The target is an iron-containing redox enzyme family protein from Streptomyces.

Target sequence: MTVTVESQVDRLENELRPYYGIHKITWRNLMSSRGAEGFWGTLGQLYHAMNLGVPLMRAAGRRASTLGPEYAEFAHWCEHHADEEAPHVEWLLNDVAKAGRDRQAMVDAFPEPEILAFMGTQFALVEQVDPVAILGYIYVAEGHPNQPDGLQALAARFDLPLEAFDTLLFHTEADTEHGEEIAELIERYATSERRHQALVASGRAFLTGWSSYFSRLSTQSPAQS

Starting minibinder sequence: MSRLFDKNDPQDRKDAKEDEDIGVDIYDELVKEAKKAGFDSLETKKAIARWVVLMMKFFSPYF

In silico complex, binder last:
């Protein structure tokens, strides 16, 4: 019989697994029932979450920089990560215009309550609990290694040349290294029960925020907006 | 491991294929919408494809 120590990533994943299940179902239901309409609603809210995510990451870095030497590398990582993510917001907006849609309308739309709620939870955790909590949100959003074959198969279904997918969002090796980096950070910083609970709260808020949005949009009449 | 996708699990492979098919259906619908609005270029199709992939990466556990 072998006794193994559960990793902090495994602890986090196990706590979040039921919420992943609900998130998966609600996302599939929305896409299946509303098609392009559900896609556009979701893309607009993804823009708002990404746009708030950059200042969120900088807020985590700022607070971490006030908390002493054990947070110094984490503070640095937060600023670097914010710098990496900022161009993704602009790339999304540029692609909106290429498809003939109004990028300014997306910018001007007010974020939906579910998105404000889960992003607001992140700011509260970062400012009032522990800035390492952001790793729970980041793990859910960015931390799972995706299947390279799956992404390539999807792209092939579009019958487009491979260079269409040369942006950072399609780089499978960069995504794999990013997921490994996030996992390493979780192992390094989720060093207490309080920190573990903060990461869980962050990840859970992300998952339940999106699943609540998907559920509401799936059952909402298009004319009611 | 507590990963969301096990490529050796037949049910996960089936679910991944269903999500892939949803992504393709959305792509096709968006391309048709853009074409009706006068946007029928390769650049338009590339932008739409990137959105669908972004959506799949964020919200589908299989991508």
């Amino acid at each position: 019989m072998t006794v193994t120590v559960e990793s902090q990533v495994d602890r986090l994943e196990n706590e979040l697994r039921p919420y992943y299940g609900i998130h998966k179902i609600t996302w599939r239901n929305l896409m299946s029932s509303r098609g392009a309409e559900g896609f556009w609603g979701t893309l607009g809210q993804l823009y708002h979450a990404m746009n708030l995510g950059v200042p969120l990451m900088r807020a985590a870095g700022r607070r971490a920089s006030t908390l002493g030497p054990e947070y110094a590398e984490f503070a640095h990582w937060c600023e670097h990560h914010a710098d990496e993510e900022a161009p993704h917001v602009e790339w999304l907006l540029n692609d909106v215009a290429k498809a003939g849609r109004d990028r300014q309308a997306m910018v001007d739309a007010f974020p939906e309550p579910e998105i404000l709620a889960f992003m607001g939870t992140q700011f509260a955790l970062v400012e009032q609990v522990d800035p390492v909590a952001i790793l729970g949100y980041i793990y859910v959003a960015e931390g799972h290694p995706n299947q390279p074959d799956g992404l390539q198969a999807l792209a092939a279904r579009f019958d487009l040349p491979l260079e269409a997918f040369d942006t950072l969002l399609f780089h499978t090796e960069a995504d794999t290294e990013h997921g490994e980096e996030i996992a390493e950070l979780i192992e390094r910083y989720a060093t207490s029960e309080r920190r573990h609970q903060a990461l869980v709260a962050s990840g859970r808020a992300f998952l339940t925020g999106w699943s609540s949005y998907f559920s509401r949009l799936s059952t909402q009449s298009p004319a009611q907006s | 491991m507590s990963r969301l996708f096990d490529k050796n699990d037949p049910q996960d492979r089936k679910d991944a294929k269903e999500d892939e098919d949803i992504g393709v259906d959305i792509y096709d619908e968006l391309v048709k919408e853009a074409k009706k609005a006068g946007f029928d270029s390769l650049e338009t199709k590339k932008a739409i494809a990137r959105w669908v992939v972004l959506m799949m990466k964020f919200f589908s556990p299989y991508f």

All structures and binding outcomes here are computational predictions, and none has been measured.

## Design 1

What does Asp15Glu/Val53Ile, one replacement in each binder helix, do to the starting design?

Result: It ranks better and becomes the reference. Asp15 forms salt bridges with target Lys24 and Arg28; the longer Glu15 keeps the Lys24 bridge and packs against Arg28. Val53 only grazes target Leu151, Leu154 and Phe158, whereas Ile53 rests against Phe158 and Leu168. The extra methylene plausibly fills this hydrophobic patch better, though either replacement could be responsible.

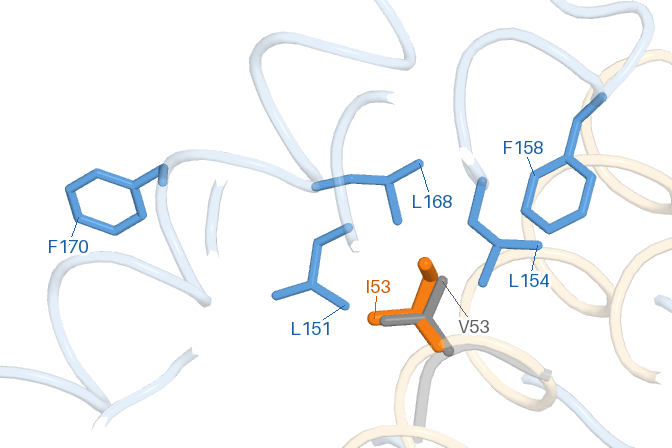
Val53Ile beside target Leu151, Leu154, Phe158 and Leu168, with the old side chain gray, the new one orange and target residues blue. Only one of the repeated predictions is pictured each time, with dashes for its possible hydrogen bonds; the description keeps to bonds found in a majority of the models.

## Design 2

How does Asp19Tyr/Ile26Met, in the first helix, compare with the reference?

Result: It ranks far worse and is dropped. In the reference, Asp19 lies against target Trp27 and pairs with Arg28, while Ile26 packs against target Gly35 and Phe39. The variant cannot be placed reliably, so its contacts are unknown. Trading a small acid for a bulky ring may cost both charge pairing and fit, but methionine could also contribute.

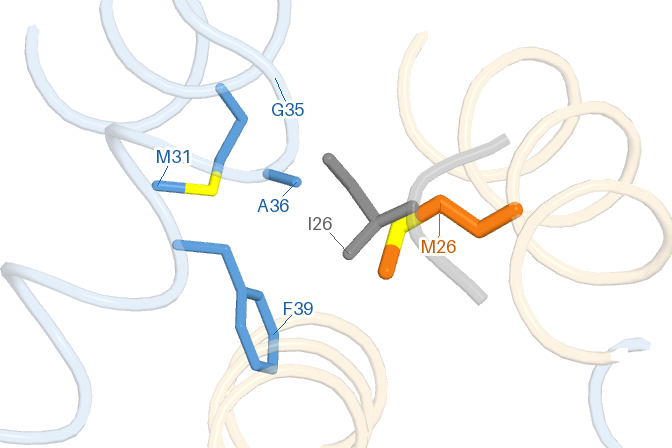
Ile26Met near target Met31, Gly35, Ala36 and Phe39, with the variant overlaid on the reference pose.

## Design 3

What follows from Leu54Phe/Phe63Thr, in the second helix and at the binder's C-terminus?

Result: The pair is predicted to be neutral, and the reference stays. Phe54 touches target Leu46, as leucine does. Phe63 covers target Gly150, Leu151 and Leu154 and makes a backbone hydrogen bond with Gln147, while Thr63 finds no lasting contact. The terminal ring therefore seems dispensable, unless other changes offset its loss.

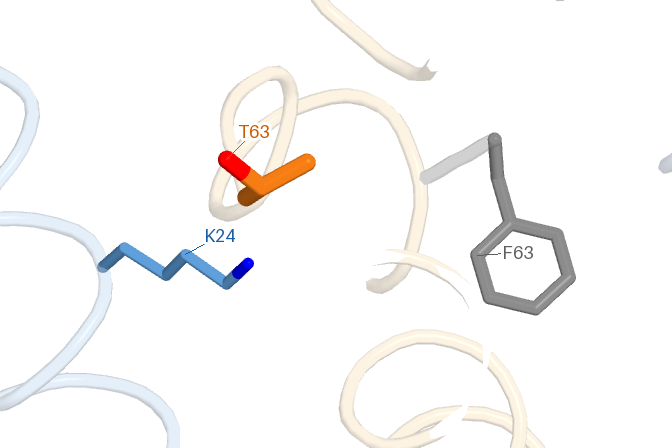
Phe63Thr and target Lys24, with the old binder overlaid on the new pose.

## Design 4

How does the binder respond to Gly23Tyr/Ile53Trp, an aromatic ring in each helix?

Result: Binding is predicted to diminish sharply, so neither is kept. Gly23 sits just within reach of target Leu154 and Phe158, but Tyr23 only brushes Trp27. Trp53 meets target Gly150 in place of isoleucine's partners, Phe158 and Leu168. The pose shifts, and binder Glu20 loses its packing against target Ala153 and Leu154. One or both rings are probably too large.

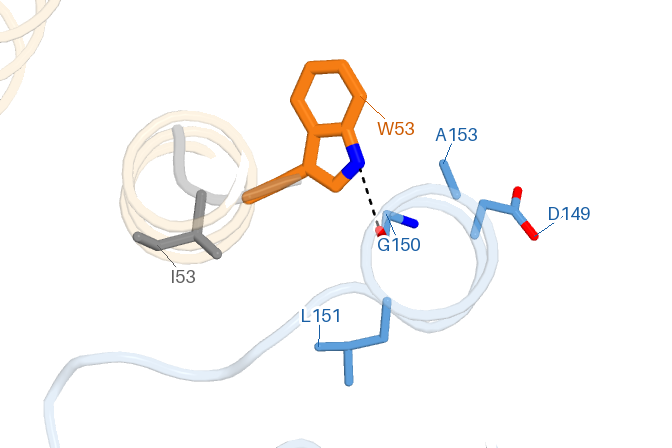
Ile53Trp near target Asp149, Gly150, Leu151 and Ala153, with the old binder overlaid on the new pose.

## Design 5

What is the effect of Glu20Ser/Ile22Arg in the first helix?

Result: The design ranks much worse and is set aside. Glu20 normally lies along target Ala153 and Leu154 and forms a salt bridge with Arg157, while Ile22 contacts target Met31. No dependable pose emerges for the variant. Serine offers less surface and no charge, and arginine brings charge to a hydrophobic contact; either might explain the decline.

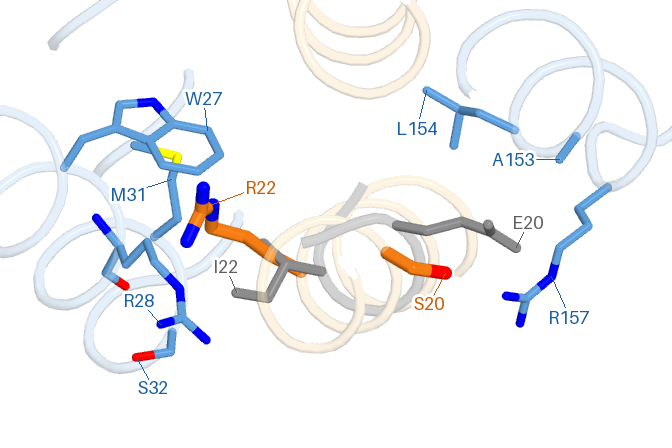
Glu20Ser/Ile22Arg near target Arg28, Met31, Ala153, Leu154 and Arg157, with the variant overlaid on the reference pose.

## Design 6

How does Leu4Phe/Trp51Leu, in the N-terminal loop and second helix, fare?

Result: It is predicted to boost binding and becomes the reference, carrying Glu15 and Ile53 forward. Phe4 keeps leucine's contacts with target Tyr20 and His144 and also reaches Glu13. Leu51 retains tryptophan's packing with target Phe39, Trp40, Leu43, Asp95 and Val96, giving up Ala99. Elsewhere, binder Glu15 gains a salt bridge with target Arg28 as Glu18 loses one. Leucine may fit this largely hydrophobic pocket more easily, but its effect cannot be separated from that of Phe4.

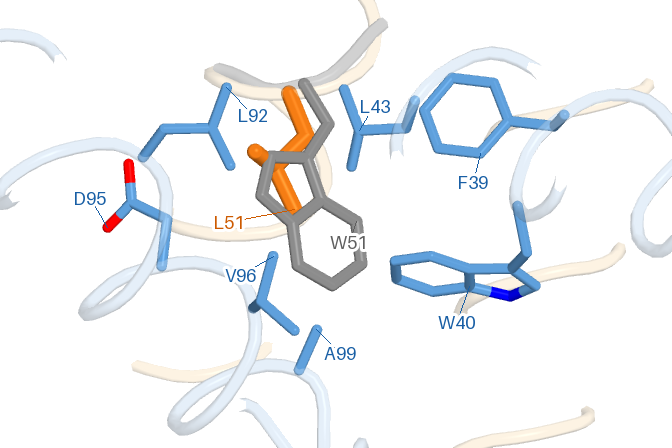
Trp51Leu among target Phe39, Trp40, Leu43, Asp95, Val96 and Ala99.

## Design 7

What happens with Met55His/Phe58Val in the second helix?

Result: The ranking is essentially unchanged, and the reference stands. Met55 packs against target Trp27, Phe39, Thr42 and Leu43. His55 exchanges Leu43 for Met31 and adds a hydrogen bond to Trp27. Val58 keeps target Leu46 but loses phenylalanine's reach to Ala141 and Phe206. Both may be tolerated, or their effects may cancel.

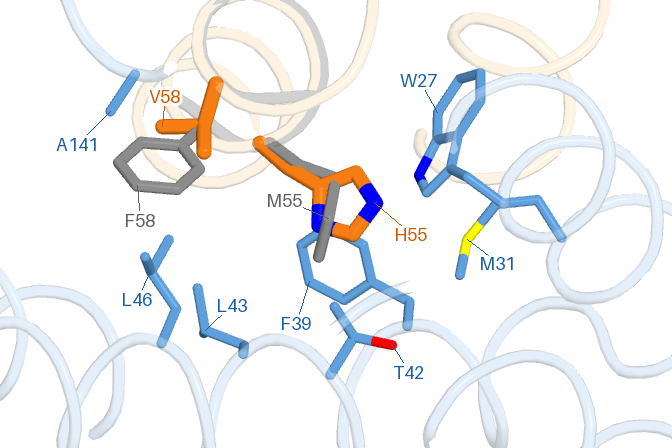
Met55His/Phe58Val with target Trp27, Met31, Phe39, Thr42, Leu46 and Ala141.

## Design 8

Where does Ile26Tyr/Ala47Leu, enlarging a side chain in each helix, rank?

Result: It ranks worse and is not retained. Tyr26 keeps isoleucine's contacts with target Gly35 and Phe39, and adds packing and a hydrogen bond to the backbone of Met31. Leu47 meets target Asp95 and Lys98, as alanine does. Target Arg28 switches its salt bridge from binder Glu15 to Glu18 and loses contact with Ile22. The added bulk may disturb the fit, though the contacts give no clear explanation.

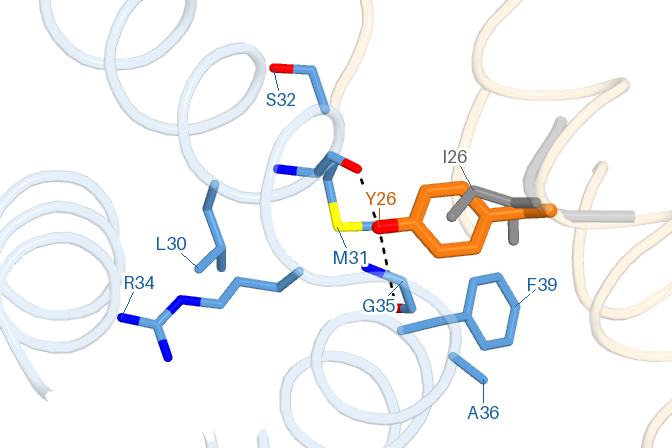
Ile26Tyr beside target Met31, Gly35, Ala36 and Phe39.

## Design 9

What comes of Lys17Pro/Glu33Ile in the first helix?

Result: The pair is predicted to be strongly deleterious and is discarded. Lys17 sits near the like charge of target Arg157, while Pro17 has no stable contact. Ile33 loses glutamate's hydrogen bond to target Trp40 and only skims Ala36. Binder Glu15 also loses its salt bridges to target Lys24 and Arg28. Proline lacks the backbone NH needed for helical hydrogen bonding, so distortion may outweigh any relief from repulsion.

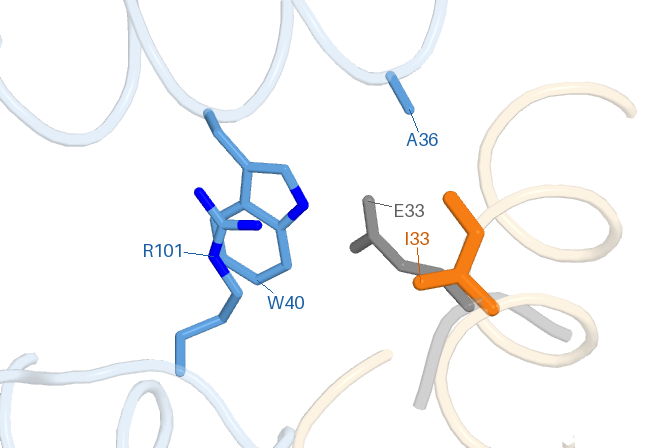
Glu33Ile near target Ala36, Trp40 and Arg101.

## Design 10

How does Glu20Leu/Gly23Ala, in the first helix, affect the prediction?

Result: It ranks about level with the reference, which stays. Leu20 preserves packing against target Ala153 and Leu154 but gives up the Arg157 salt bridge. Ala23 makes firmer contact with target Leu154 than glycine does. Binder Lys17 is also no longer close to target Arg157, which may soften the loss of the bridge.

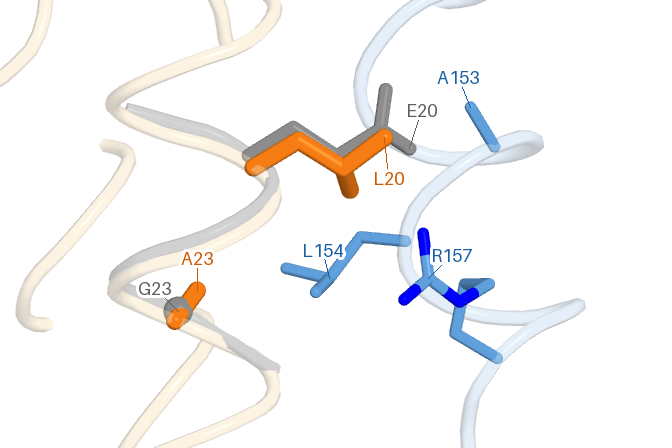
Glu20Leu/Gly23Ala beside target Ala153, Leu154 and Arg157.

## Design 11

What if the pairing is Glu20Leu/Leu54Phe, one in each helix?

Result: This too is predicted to be neutral, and neither is adopted. Leu20 again holds target Ala153 and Leu154 without the salt bridge. Phe54 extends leucine's contacts with target Leu46 and Leu92 to Leu43 and Met50, with no evident benefit. Since Leu20 is tolerated in both pairings, losing the bridge alone probably does not explain design 5.

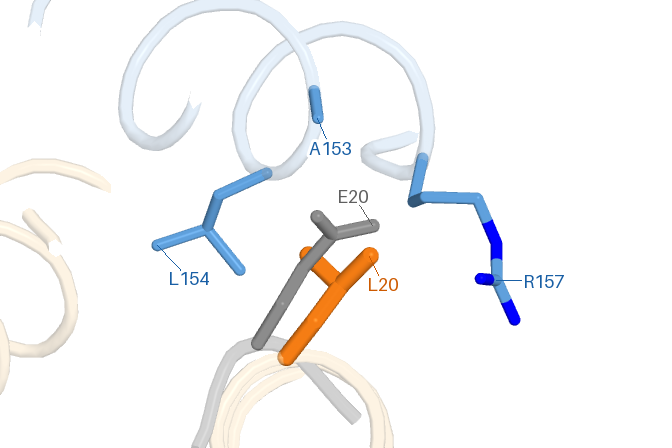
Glu20Leu next to target Ala153, Leu154 and Arg157.

## Design 12

What does Arg50Thr/Met55Gln do in the second helix?

Result: Predicted binding holds steady, leaving the reference in place. Arg50 pairs with target Asp95 and packs against Leu168, but sits near the positive Lys98. Thr50 hardly reaches the target, shedding attraction and repulsion together. Gln55 keeps methionine's packing with target Phe39 and Thr42 and hydrogen bonds to Trp27 and the Phe39 backbone. These bonds may compensate for burying a polar group.

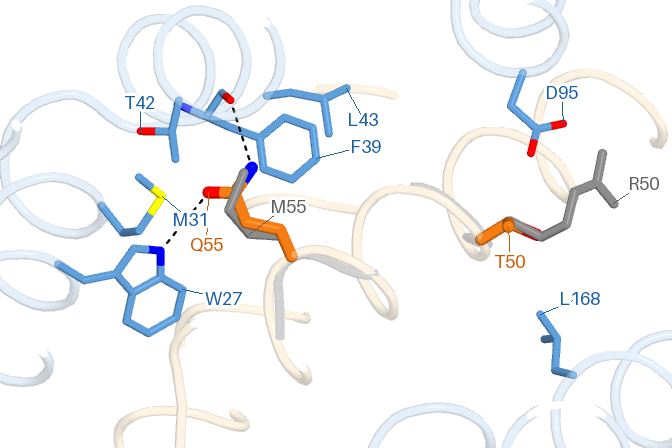
Arg50Thr/Met55Gln with target Trp27, Phe39, Thr42, Asp95 and Leu168.

## Design 13

How does Phe4Met/Glu33Lys, in the N-terminal loop and first helix, compare?

Result: It ranks about the same and is not carried forward. Met4 touches target Pro145 instead of Glu13, Tyr20 and His144. Lys33 rests against target Ala36, without glutamate's hydrogen bond to Trp40. Neither original contact pattern looks essential, which casts more suspicion on the proline in design 9.

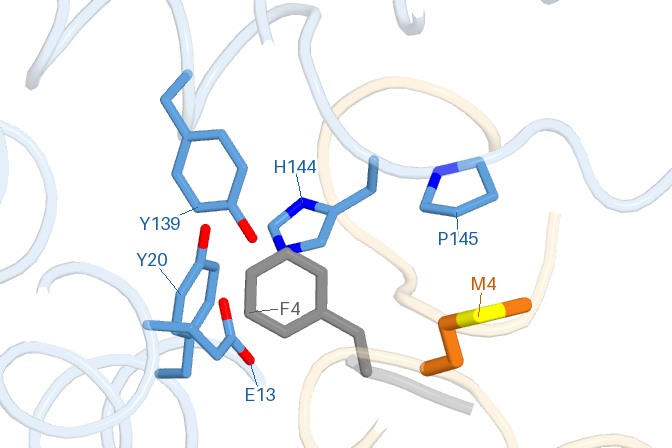
Phe4Met near target Glu13, Tyr20, His144 and Pro145.

## Design 14

What is the outcome of Leu30Ala/Met55His, one in each helix?

Result: The replacements are predicted to be neutral together, so the reference remains. Ala30 keeps target Trp40 but loses leucine's contacts with Ala36 and Phe39. His55 again hydrogen bonds to target Trp27 and trades Leu43 for Met31. Histidine appears acceptable here, although it might be masking a cost of the smaller side chains paired with it.

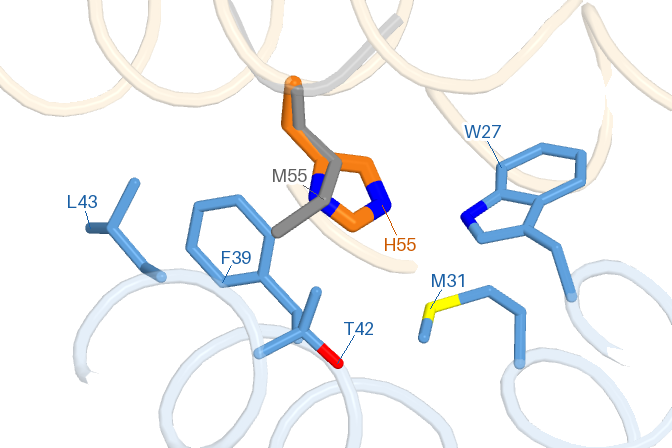
Met55His among target Trp27, Met31, Phe39, Thr42 and Leu43.

## Design 15

What happens when Tyr27Phe/Lys57Val removes a polar group from each helix?

Result: The ranking shows little change, and the reference is kept. Phe27 still packs against target Phe158 but cannot hydrogen bond to Asp159. Val57 stays against target Leu151 and loses the salt bridge to Asp175. The retained packing may matter more than these polar links, though new contacts from binder Arg3 to target Tyr20 and His144 could compensate.

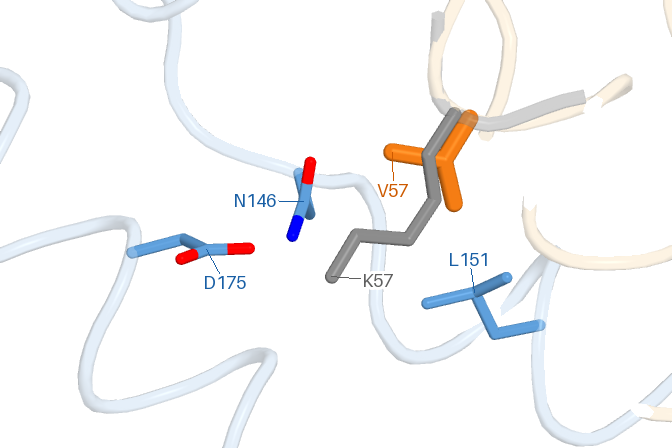
Lys57Val near target Asn146, Leu151 and Asp175.

## The overall best

Design 6 ranks best, and far better than the start. It carries Leu4Phe/Asp15Glu/Trp51Leu/Val53Ile and has a confidently predicted interface.

Final sequence: MSRFFDKNDPQDRKEAKEDEDIGVDIYDELVKEAKKAGFDSLETKKAIARLVILMMKFFSPYF

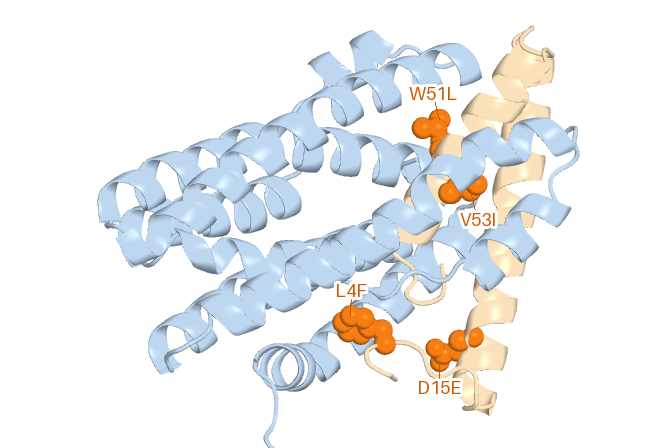
The final complex, with the target pale blue, the binder pale orange and side chains that differ from the start as orange spheres.

## What the target wants

The predictions favor a hydrophobic second helix with moderately sized side chains at binder positions 51 and 53: leucine against target Phe39, Trp40, Leu43 and Val96, and isoleucine against Phe158 and Leu168. Binder Phe59, never varied, contacts target Trp27, Trp210 and Phe214. Position 54 accepts leucine or phenylalanine, and position 55 accepts methionine or a polar side chain that hydrogen bonds to target Trp27.

In the first helix, the predictions favor acids at 15 and 19 facing target Lys24 and Arg28, isoleucine at 22 and 26, glutamate or leucine at 20, and a small residue at 23. Several polar contacts, at binder 27, 33, 50 and 57, appear expendable.

The predictions disfavor proline within the first helix, large rings at 19, 23, 26 or 53, and the pairings of serine at 20 with arginine at 22, methionine at 26 with tyrosine at 19, and leucine at 47 with tyrosine at 26. Every replacement was tested with a partner, so these individual preferences remain inferences.